User: The target is phosphoribosylformylglycinamidine synthase subunit PurS: MYLVKVYVTYKESVLDPQGEAVKGAVHRLGYQNVSEIRIGKYFEIKVTDSNKESVAAEIEEVCDKLLANVNMETYRYEIIEMEDKEQ

The starting antibody Fv, numbered sequentially along each chain, is: VH: QVQLVQSGAEVKKPGSSVKVSCKASGYSSSFLRISWVRQAPGQGLEYLGIIRSAADFTNYNEKFKGRVTITADKSTSTAYMELSSLRSEDTAVYYCARFAPGAIDEVEGEFVWGQGTMVTVSS VL: DVVMTQSPLSLPVTLGQPASISCRSSQSLLDPFGVTLLYWFQQRPGQSPRRLIYEVSKRFSGVPDRFSGSGSGTDFTLKISRVEAEDVGVYYCMQLLDDSLTFGQGTKLEIK

The two are predicted to dock like this:
């Protein structure tokens, strides 16, 4: 079994309106030295598969199809092999 | 490991179109992430565009927007680049490439070039 | 578009001597995950380009350790500690930010 951690955020070339709004609020709290805030999505996905290569291919497809809007967002992911709980 | 095999050389007349294929093998997904790059004789590398077929996503170099179309056939694991309204200055070697950083644990990702397809545009 | 500028464009080198190639980007190549997406490729005469350095300073598998990359911000350098005859070819830097690739003009390395 594998645990996949997926990190999704806006591309560098794309304005993050939620991040800009949060930055404004952080500035109003007095933290003027904060120059940028970006907001993202995080997914933990458990996958039953025989090897890492198959998991990587599947996760890239799922990210491109669903988890990220590839016009606006970019992602990275981690694949962690988990110990089998069934004996 | 991923390998990219391209279609053979082509000789074309000005004003026509060319469609170059790029078949991916050694990759278990129907998903294709393929970039296209060309190199005119004695010149540097020039990016044309990318397809990410799982997302139905394409992005093109503005210089070629309107003349270049990149597509994919998931059933054959093949990407295509079509360049229309050919001119003599489009004579170049056309490469497909996969540039995928991959998972964080996959330190170097997948960075693979096809063998290139010579396209000659002459009257 | 991110503009990548290499210098020199032609680099004659004596065998066994060091070589240094500069690449400058028109903007930061740092992605949202803290990775600088700068890559180097080598193209030997008559061949397809091949991978050399990823993420500024990391060598791809099979690349000799005489190749090293460095840099920060918008300024990057590829170094060859001792040039060998097989190193003849053109070297390209590339940025991979946001599905919008651009290449430097290339640096042609030749043996004197």

Reply: All structures here are modeled, so every effect on binding is predicted rather than measured.

User: What about heavy phenylalanine 31 to alanine, heavy glycine 102 to lysine and light aspartate 31 to arginine?

Reply: Heavy Phe31 rests against target Glu61; the other two make little contact. The calculation disfavors this candidate. Heavy Lys102 reaches target Tyr77 and light Arg31 meets target Glu12, but heavy Ala31 only grazes the helix. Lost packing may outweigh the additions.

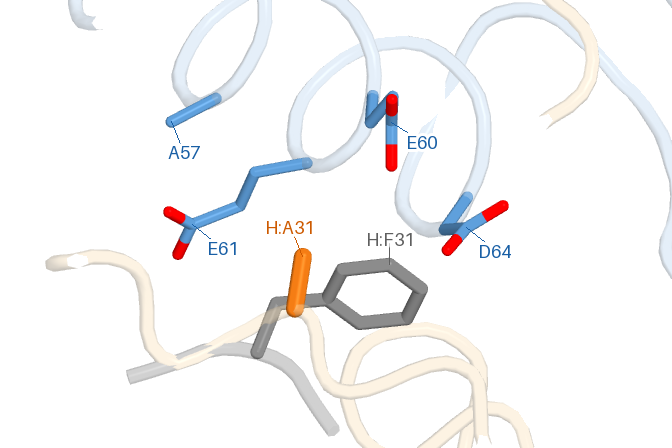
Heavy phenylalanine 31 (gray) to alanine (orange), with target Ala57, Glu60, Glu61 and Asp64 in blue. In every panel, a dashed line is a polar contact in that particular model; the text counts only contacts that most of the models share.

User: And heavy arginine 52 to asparagine with heavy alanine 54 to aspartate?

Reply: Arg52 forms a salt bridge with target Asp64 and touches Val70; heavy Ala54 skims the helix. The pair is disfavored. Asparagine offers only a hydrogen bond to Asp64, while the aspartate probably repels target Glu61 and Asp64.

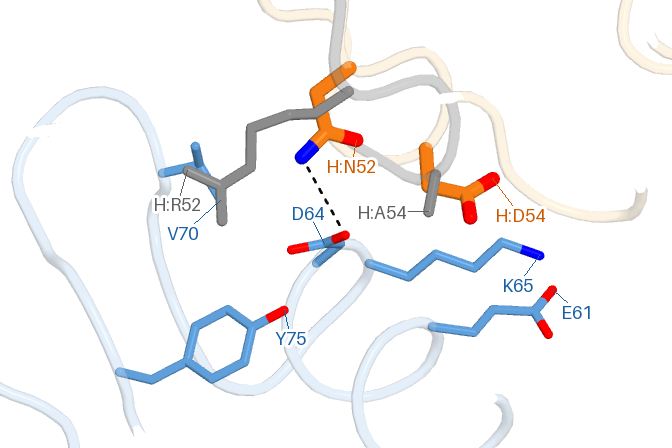
Heavy arginine 52 to asparagine and alanine 54 to aspartate, near target Glu61 and Asp64.

User: Heavy alanine 55 to serine with light leucine 97 to serine?

Reply: The alanine contacts target Asp64 and Val70, the leucine target Glu12. The calculation has no preference, so the template, our running best, stays. Heavy Ser55 adds a hydrogen bond to Asp64, perhaps offsetting the contact light Ser97 loses.

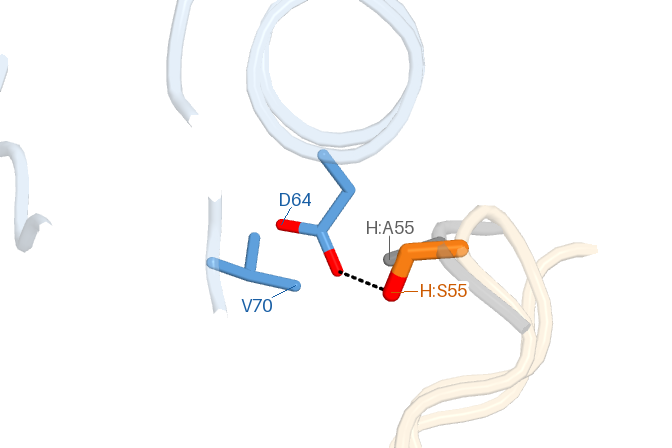
Heavy alanine 55 to serine, beside target Asp64 and Val70.

User: What of heavy alanine 55 to valine, heavy aspartate 105 to alanine and light phenylalanine 33 to asparagine?

Reply: Ala55 touches target Asp64 and Val70, heavy Asp105 sits near like-charged target Glu78, and light Phe33 covers target Tyr7, Thr9 and Thr74 through Arg76. This combination is disfavored. Valine shifts toward target Lys65, and asparagine hydrogen-bonds to Thr9 but covers less strand surface. Reduced packing may cost more than the relieved repulsion saves.

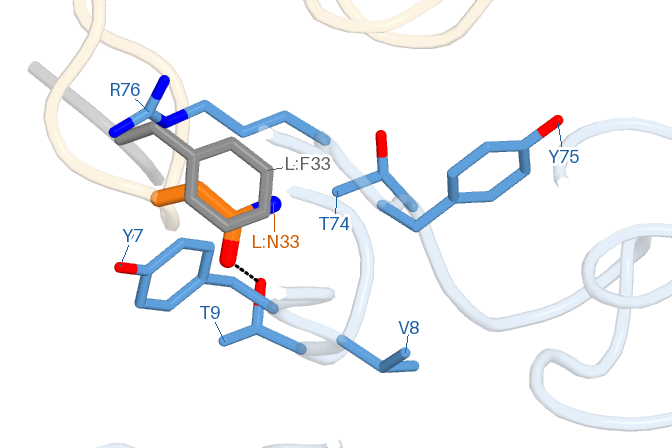
Light phenylalanine 33 to asparagine, near target Tyr7, Thr9 and Arg76.

User: Heavy phenylalanine 57 to leucine with light phenylalanine 33 to glycine?

Reply: The heavy ring touches target Val70 and Asn71; the light ring spans the strands. The candidate roughly ties with the template, which stays. Leucine keeps Val70, while glycine loses almost everything. The antibody shifts, bringing heavy Leu32 onto the target helix, which may compensate.

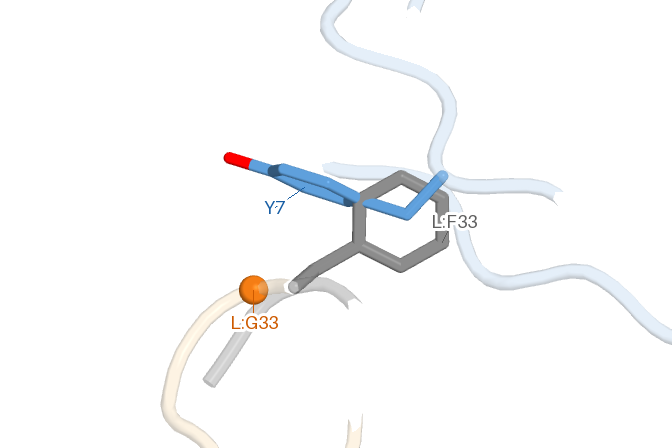
Light phenylalanine 33 to glycine near target Tyr7, with the old binder overlaid on the new pose.

User: Light leucine 97 to asparagine alone?

Reply: Leu97 leans on target Glu12. The replacement is neither favored nor disfavored, and is not kept. Asparagine makes no lasting contact, suggesting this packing is dispensable.

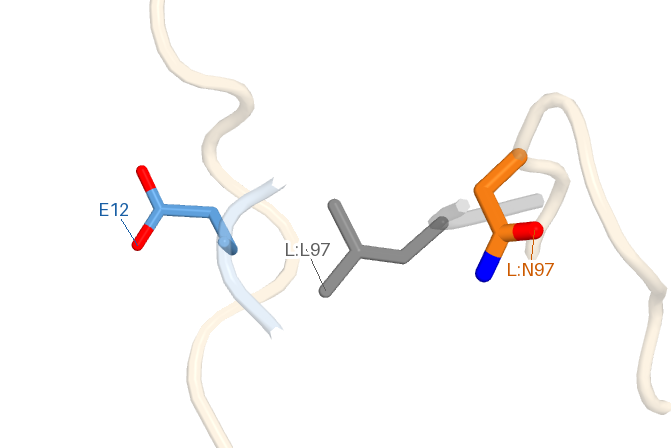
Light leucine 97 to asparagine, beside target Glu12.

User: How about heavy phenylalanine 31 to histidine and heavy arginine 52 to alanine?

Reply: The phenylalanine touches target Glu61, and the arginine pairs with target Asp64. The calculation favors this candidate, making it the template. Histidine lies against target Glu60 and Glu61 and hydrogen-bonds to Asp64. Alanine hardly reaches Asp64, but heavy Arg33 takes over the salt bridge. A polar ring may suit this acidic helix, though neither replacement is isolated.

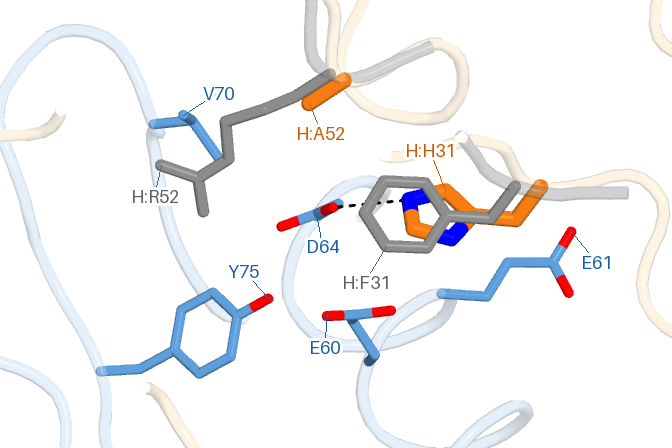
Heavy phenylalanine 31 to histidine and arginine 52 to alanine, near target Glu60, Glu61 and Asp64.

User: Heavy histidine 31 to phenylalanine with light proline 32 to glycine?

Reply: The histidine bonds to target Asp64; the proline nestles among target Thr9, Lys11, Glu12, Arg38 and Thr74. The prediction hardly moves, and the template stands. Phenylalanine meets target Glu61 and Lys65, while glycine keeps only faint contacts. The contacts do not explain the tie, which cautions against crediting histidine alone.

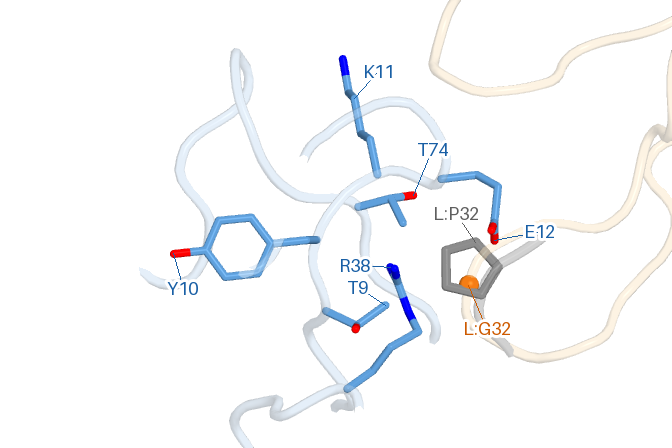
Light proline 32 to glycine, near target Thr9, Glu12 and Arg38.

User: Heavy arginine 33 to aspartate with heavy phenylalanine 57 to isoleucine?

Reply: The arginine pairs with target Asp64, and the ring contacts target Val70 and Asn71. The calculation strongly disfavors the pair. Aspartate confronts Asp64 with its own charge, and isoleucine only brushes the loop. Repulsion and lost packing may both contribute.

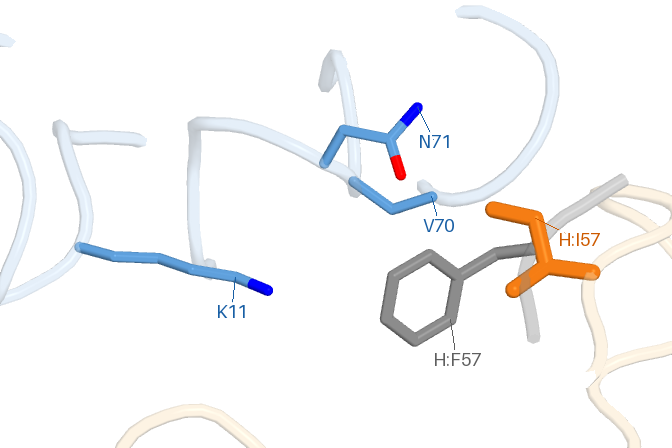
Heavy phenylalanine 57 to isoleucine, near target Val70 and Asn71.

User: What about heavy glycine 102 to asparagine, valine 107 to isoleucine and glutamate 110 to tryptophan?

Reply: The glycine shares a backbone hydrogen bond with target Tyr77, the valine grazes target Ala56, and the glutamate sits near like-charged target Glu60. This candidate is favored and becomes the template. Asparagine keeps that bond and adds one to target Tyr75's backbone. Isoleucine contacts target Lys52, Glu53 and Ala56, while tryptophan covers Ala56 and Ala57 and hydrogen-bonds to Glu60. Fuller packing and less repulsion plausibly help together.

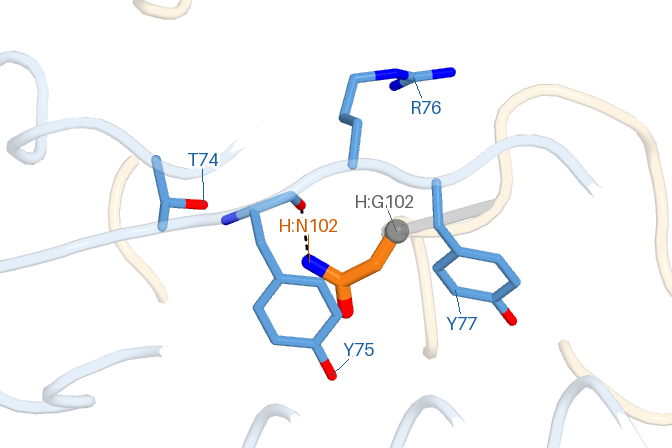
Heavy glycine 102 to asparagine, beside target Tyr75 and Tyr77.

User: Heavy asparagine 102 to glycine with heavy isoleucine 107 to proline?

Reply: The asparagine engages target Tyr75 and Tyr77, the isoleucine target Lys52, Glu53 and Ala56. These replacements are disfavored. Glycine retains only the Tyr77 backbone bond and proline loses the helix, suggesting at least one of the replaced side chains contributes.

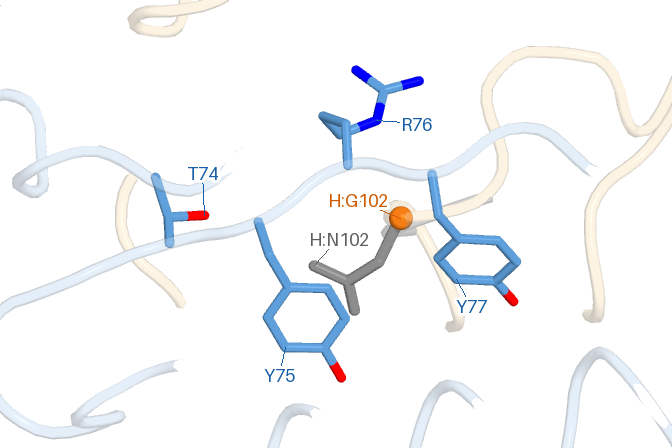
Heavy asparagine 102 to glycine, beside target Tyr75 and Tyr77.

User: Heavy arginine 33 to asparagine with heavy asparagine 102 to tyrosine?

Reply: Arg33 pairs with target Asp64, and heavy Asn102 bonds to target Tyr75's backbone. The candidate is strongly disfavored. Both interactions vanish, although tyrosine still lies against target Tyr75 and Tyr77. Both large setbacks remove Arg33, suggesting Asp64 needs a positive partner, but neither isolates it.

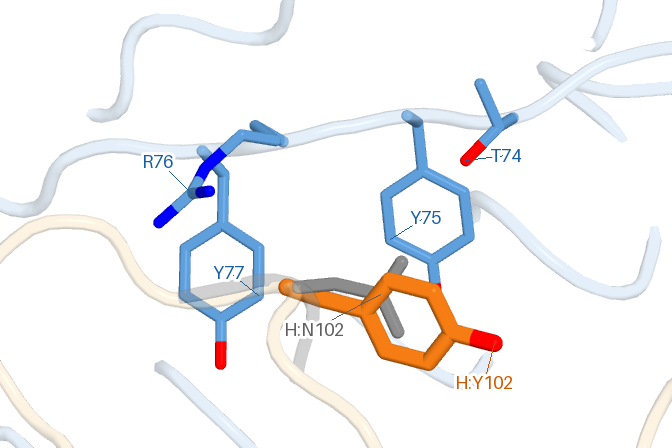
Heavy asparagine 102 to tyrosine, beside target Tyr75 and Tyr77.

User: Heavy alanine 103 to phenylalanine alone?

Reply: Ala103 touches target Tyr77, and its backbone bonds to target Arg76. The calculation disfavors the replacement. The ring reaches target Lys52, Ala56, Tyr77 and Ile79, but heavy Ile107 loses Lys52 and the Arg76 bond disappears. The bulk probably disturbs the loop's fit.

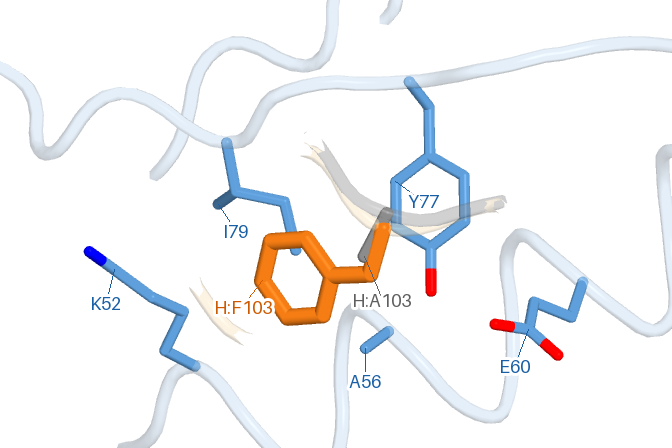
Heavy alanine 103 to phenylalanine, among target Lys52, Ala56, Tyr77 and Ile79.

User: And heavy tyrosine 27 to asparagine with heavy tryptophan 110 to lysine?

Reply: The tyrosine touches target Glu53; the tryptophan covers target Ala56, Ala57 and Glu60. The result is about level, leaving the template unchanged. Asparagine keeps Glu53, and lysine forms a salt bridge with Glu60 that may substitute for aromatic packing.

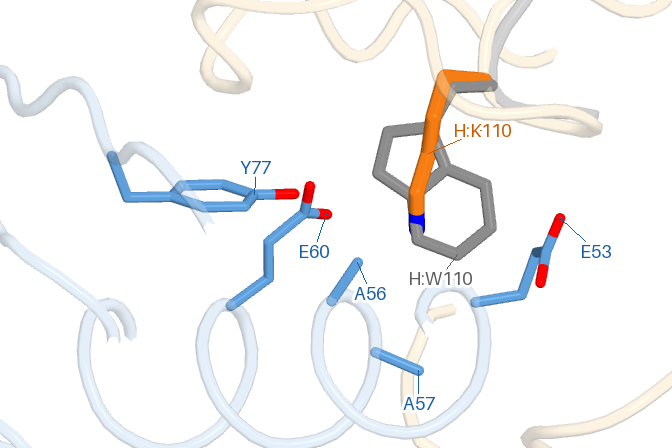
Heavy tryptophan 110 to lysine, near target Ala56, Ala57 and Glu60.

User: Heavy isoleucine 104 to methionine with light aspartate 99 to tryptophan?

Reply: The isoleucine lines target Arg76 through Glu78, bonding backbone to backbone with Tyr77; the aspartate pairs with target Lys11. The calculation is indifferent, so neither is kept. Methionine preserves the strand contacts and adds target Tyr7. Tryptophan trades the salt bridge for packing and a hydrogen bond at target Val70, possibly an even exchange.

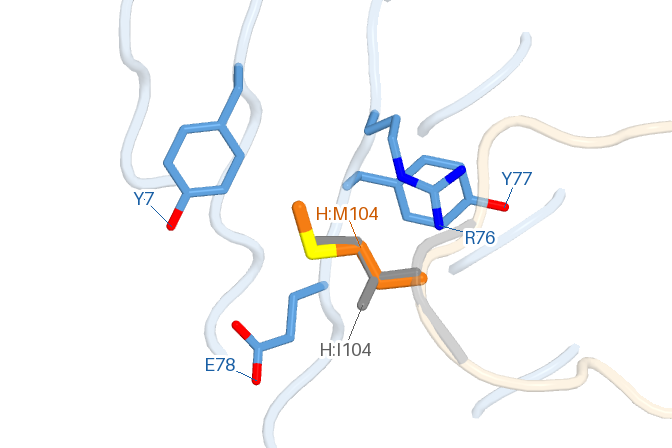
Heavy isoleucine 104 to methionine, near target Tyr7, Arg76, Tyr77 and Glu78.

User: Heavy alanine 55 to lysine with heavy alanine 100 to lysine?

Reply: Ala55 fits against target Asp64 and Val70, while heavy Ala100 scarcely reaches target Glu60. The pair is disfavored. Heavy Lys100 gains a salt bridge with Asp64, but heavy Lys55 leaves its patch for target Lys65. Valine there also accompanies a setback, so position 55 may need to stay small.

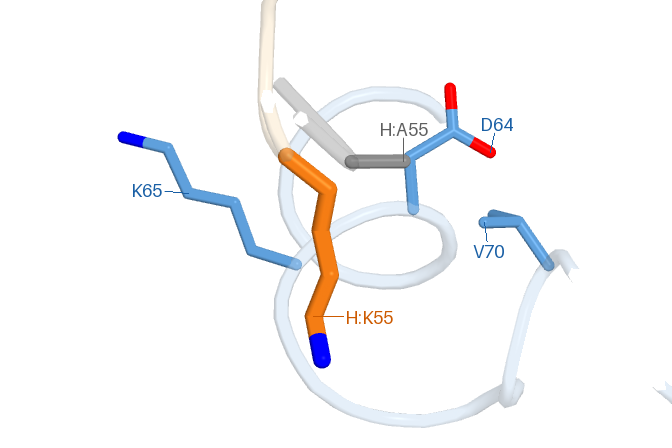
Heavy alanine 55 to lysine, near target Asp64, Lys65 and Val70.

User: Heavy alanine 52 to arginine?

Reply: Ala52 only grazes target Asp64. The calculation favors this replacement, and it joins the template. Arginine takes over the Asp64 salt bridge from heavy Arg33 and contacts target Val70, likely helping by supplying charge and packing together.

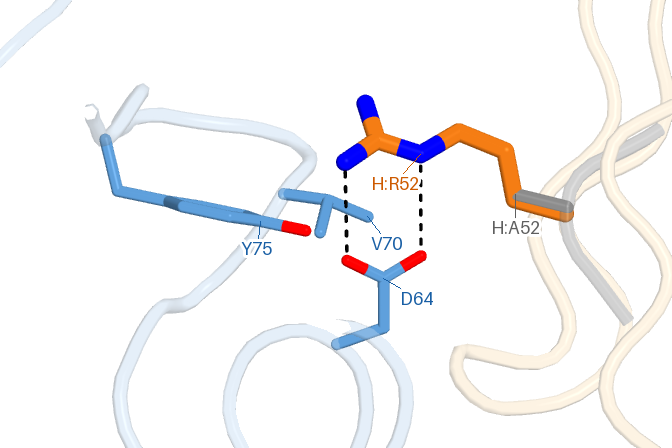
Heavy alanine 52 to arginine, near target Asp64, Val70 and Tyr75.

User: Which candidate is best overall?

Reply: The one carrying heavy His31, Asn102, Ile107 and Trp110, with Arg52 restored, is strongly favored over the start and has a confidently predicted interface: VH: QVQLVQSGAEVKKPGSSVKVSCKASGYSSSHLRISWVRQAPGQGLEYLGIIRSAADFTNYNEKFKGRVTITADKSTSTAYMELSSLRSEDTAVYYCARFAPNAIDEIEGWFVWGQGTMVTVSS VL: DVVMTQSPLSLPVTLGQPASISCRSSQSLLDPFGVTLLYWFQQRPGQSPRRLIYEVSKRFSGVPDRFSGSGSGTDFTLKISRVEAEDVGVYYCMQLLDDSLTFGQGTKLEIK

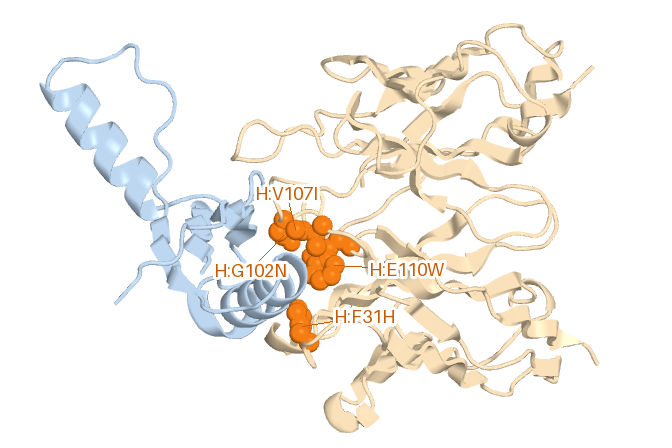
The whole complex, with the target pale blue, the binder pale orange and side chains differing from the start as orange spheres.

User: What does this target want from a binder?

Reply: The predictions favor positive or hydrogen-bonding partners for target Glu60, Glu61 and Asp64. On the heavy chain, that means Arg52, probably Arg33, and tryptophan or lysine at 110; Arg98 also pairs with Glu60 but is never varied.

They also favor heavy residues 102 to 104 lying along the target strand around Tyr77, with asparagine at 102 and a small alanine at 103, while heavy Ile107 reaches the helix. Heavy Phe57 and a small residue at heavy 55 cover target Val70. Light Phe33 covers the strands, though a shifted pose manages without it, and light 97 tolerates polar replacements.

The predictions argue against acidic side chains facing the acidic helix, leaving target Asp64 without a positive partner, and bulk at heavy 103 or, less certainly, heavy 55.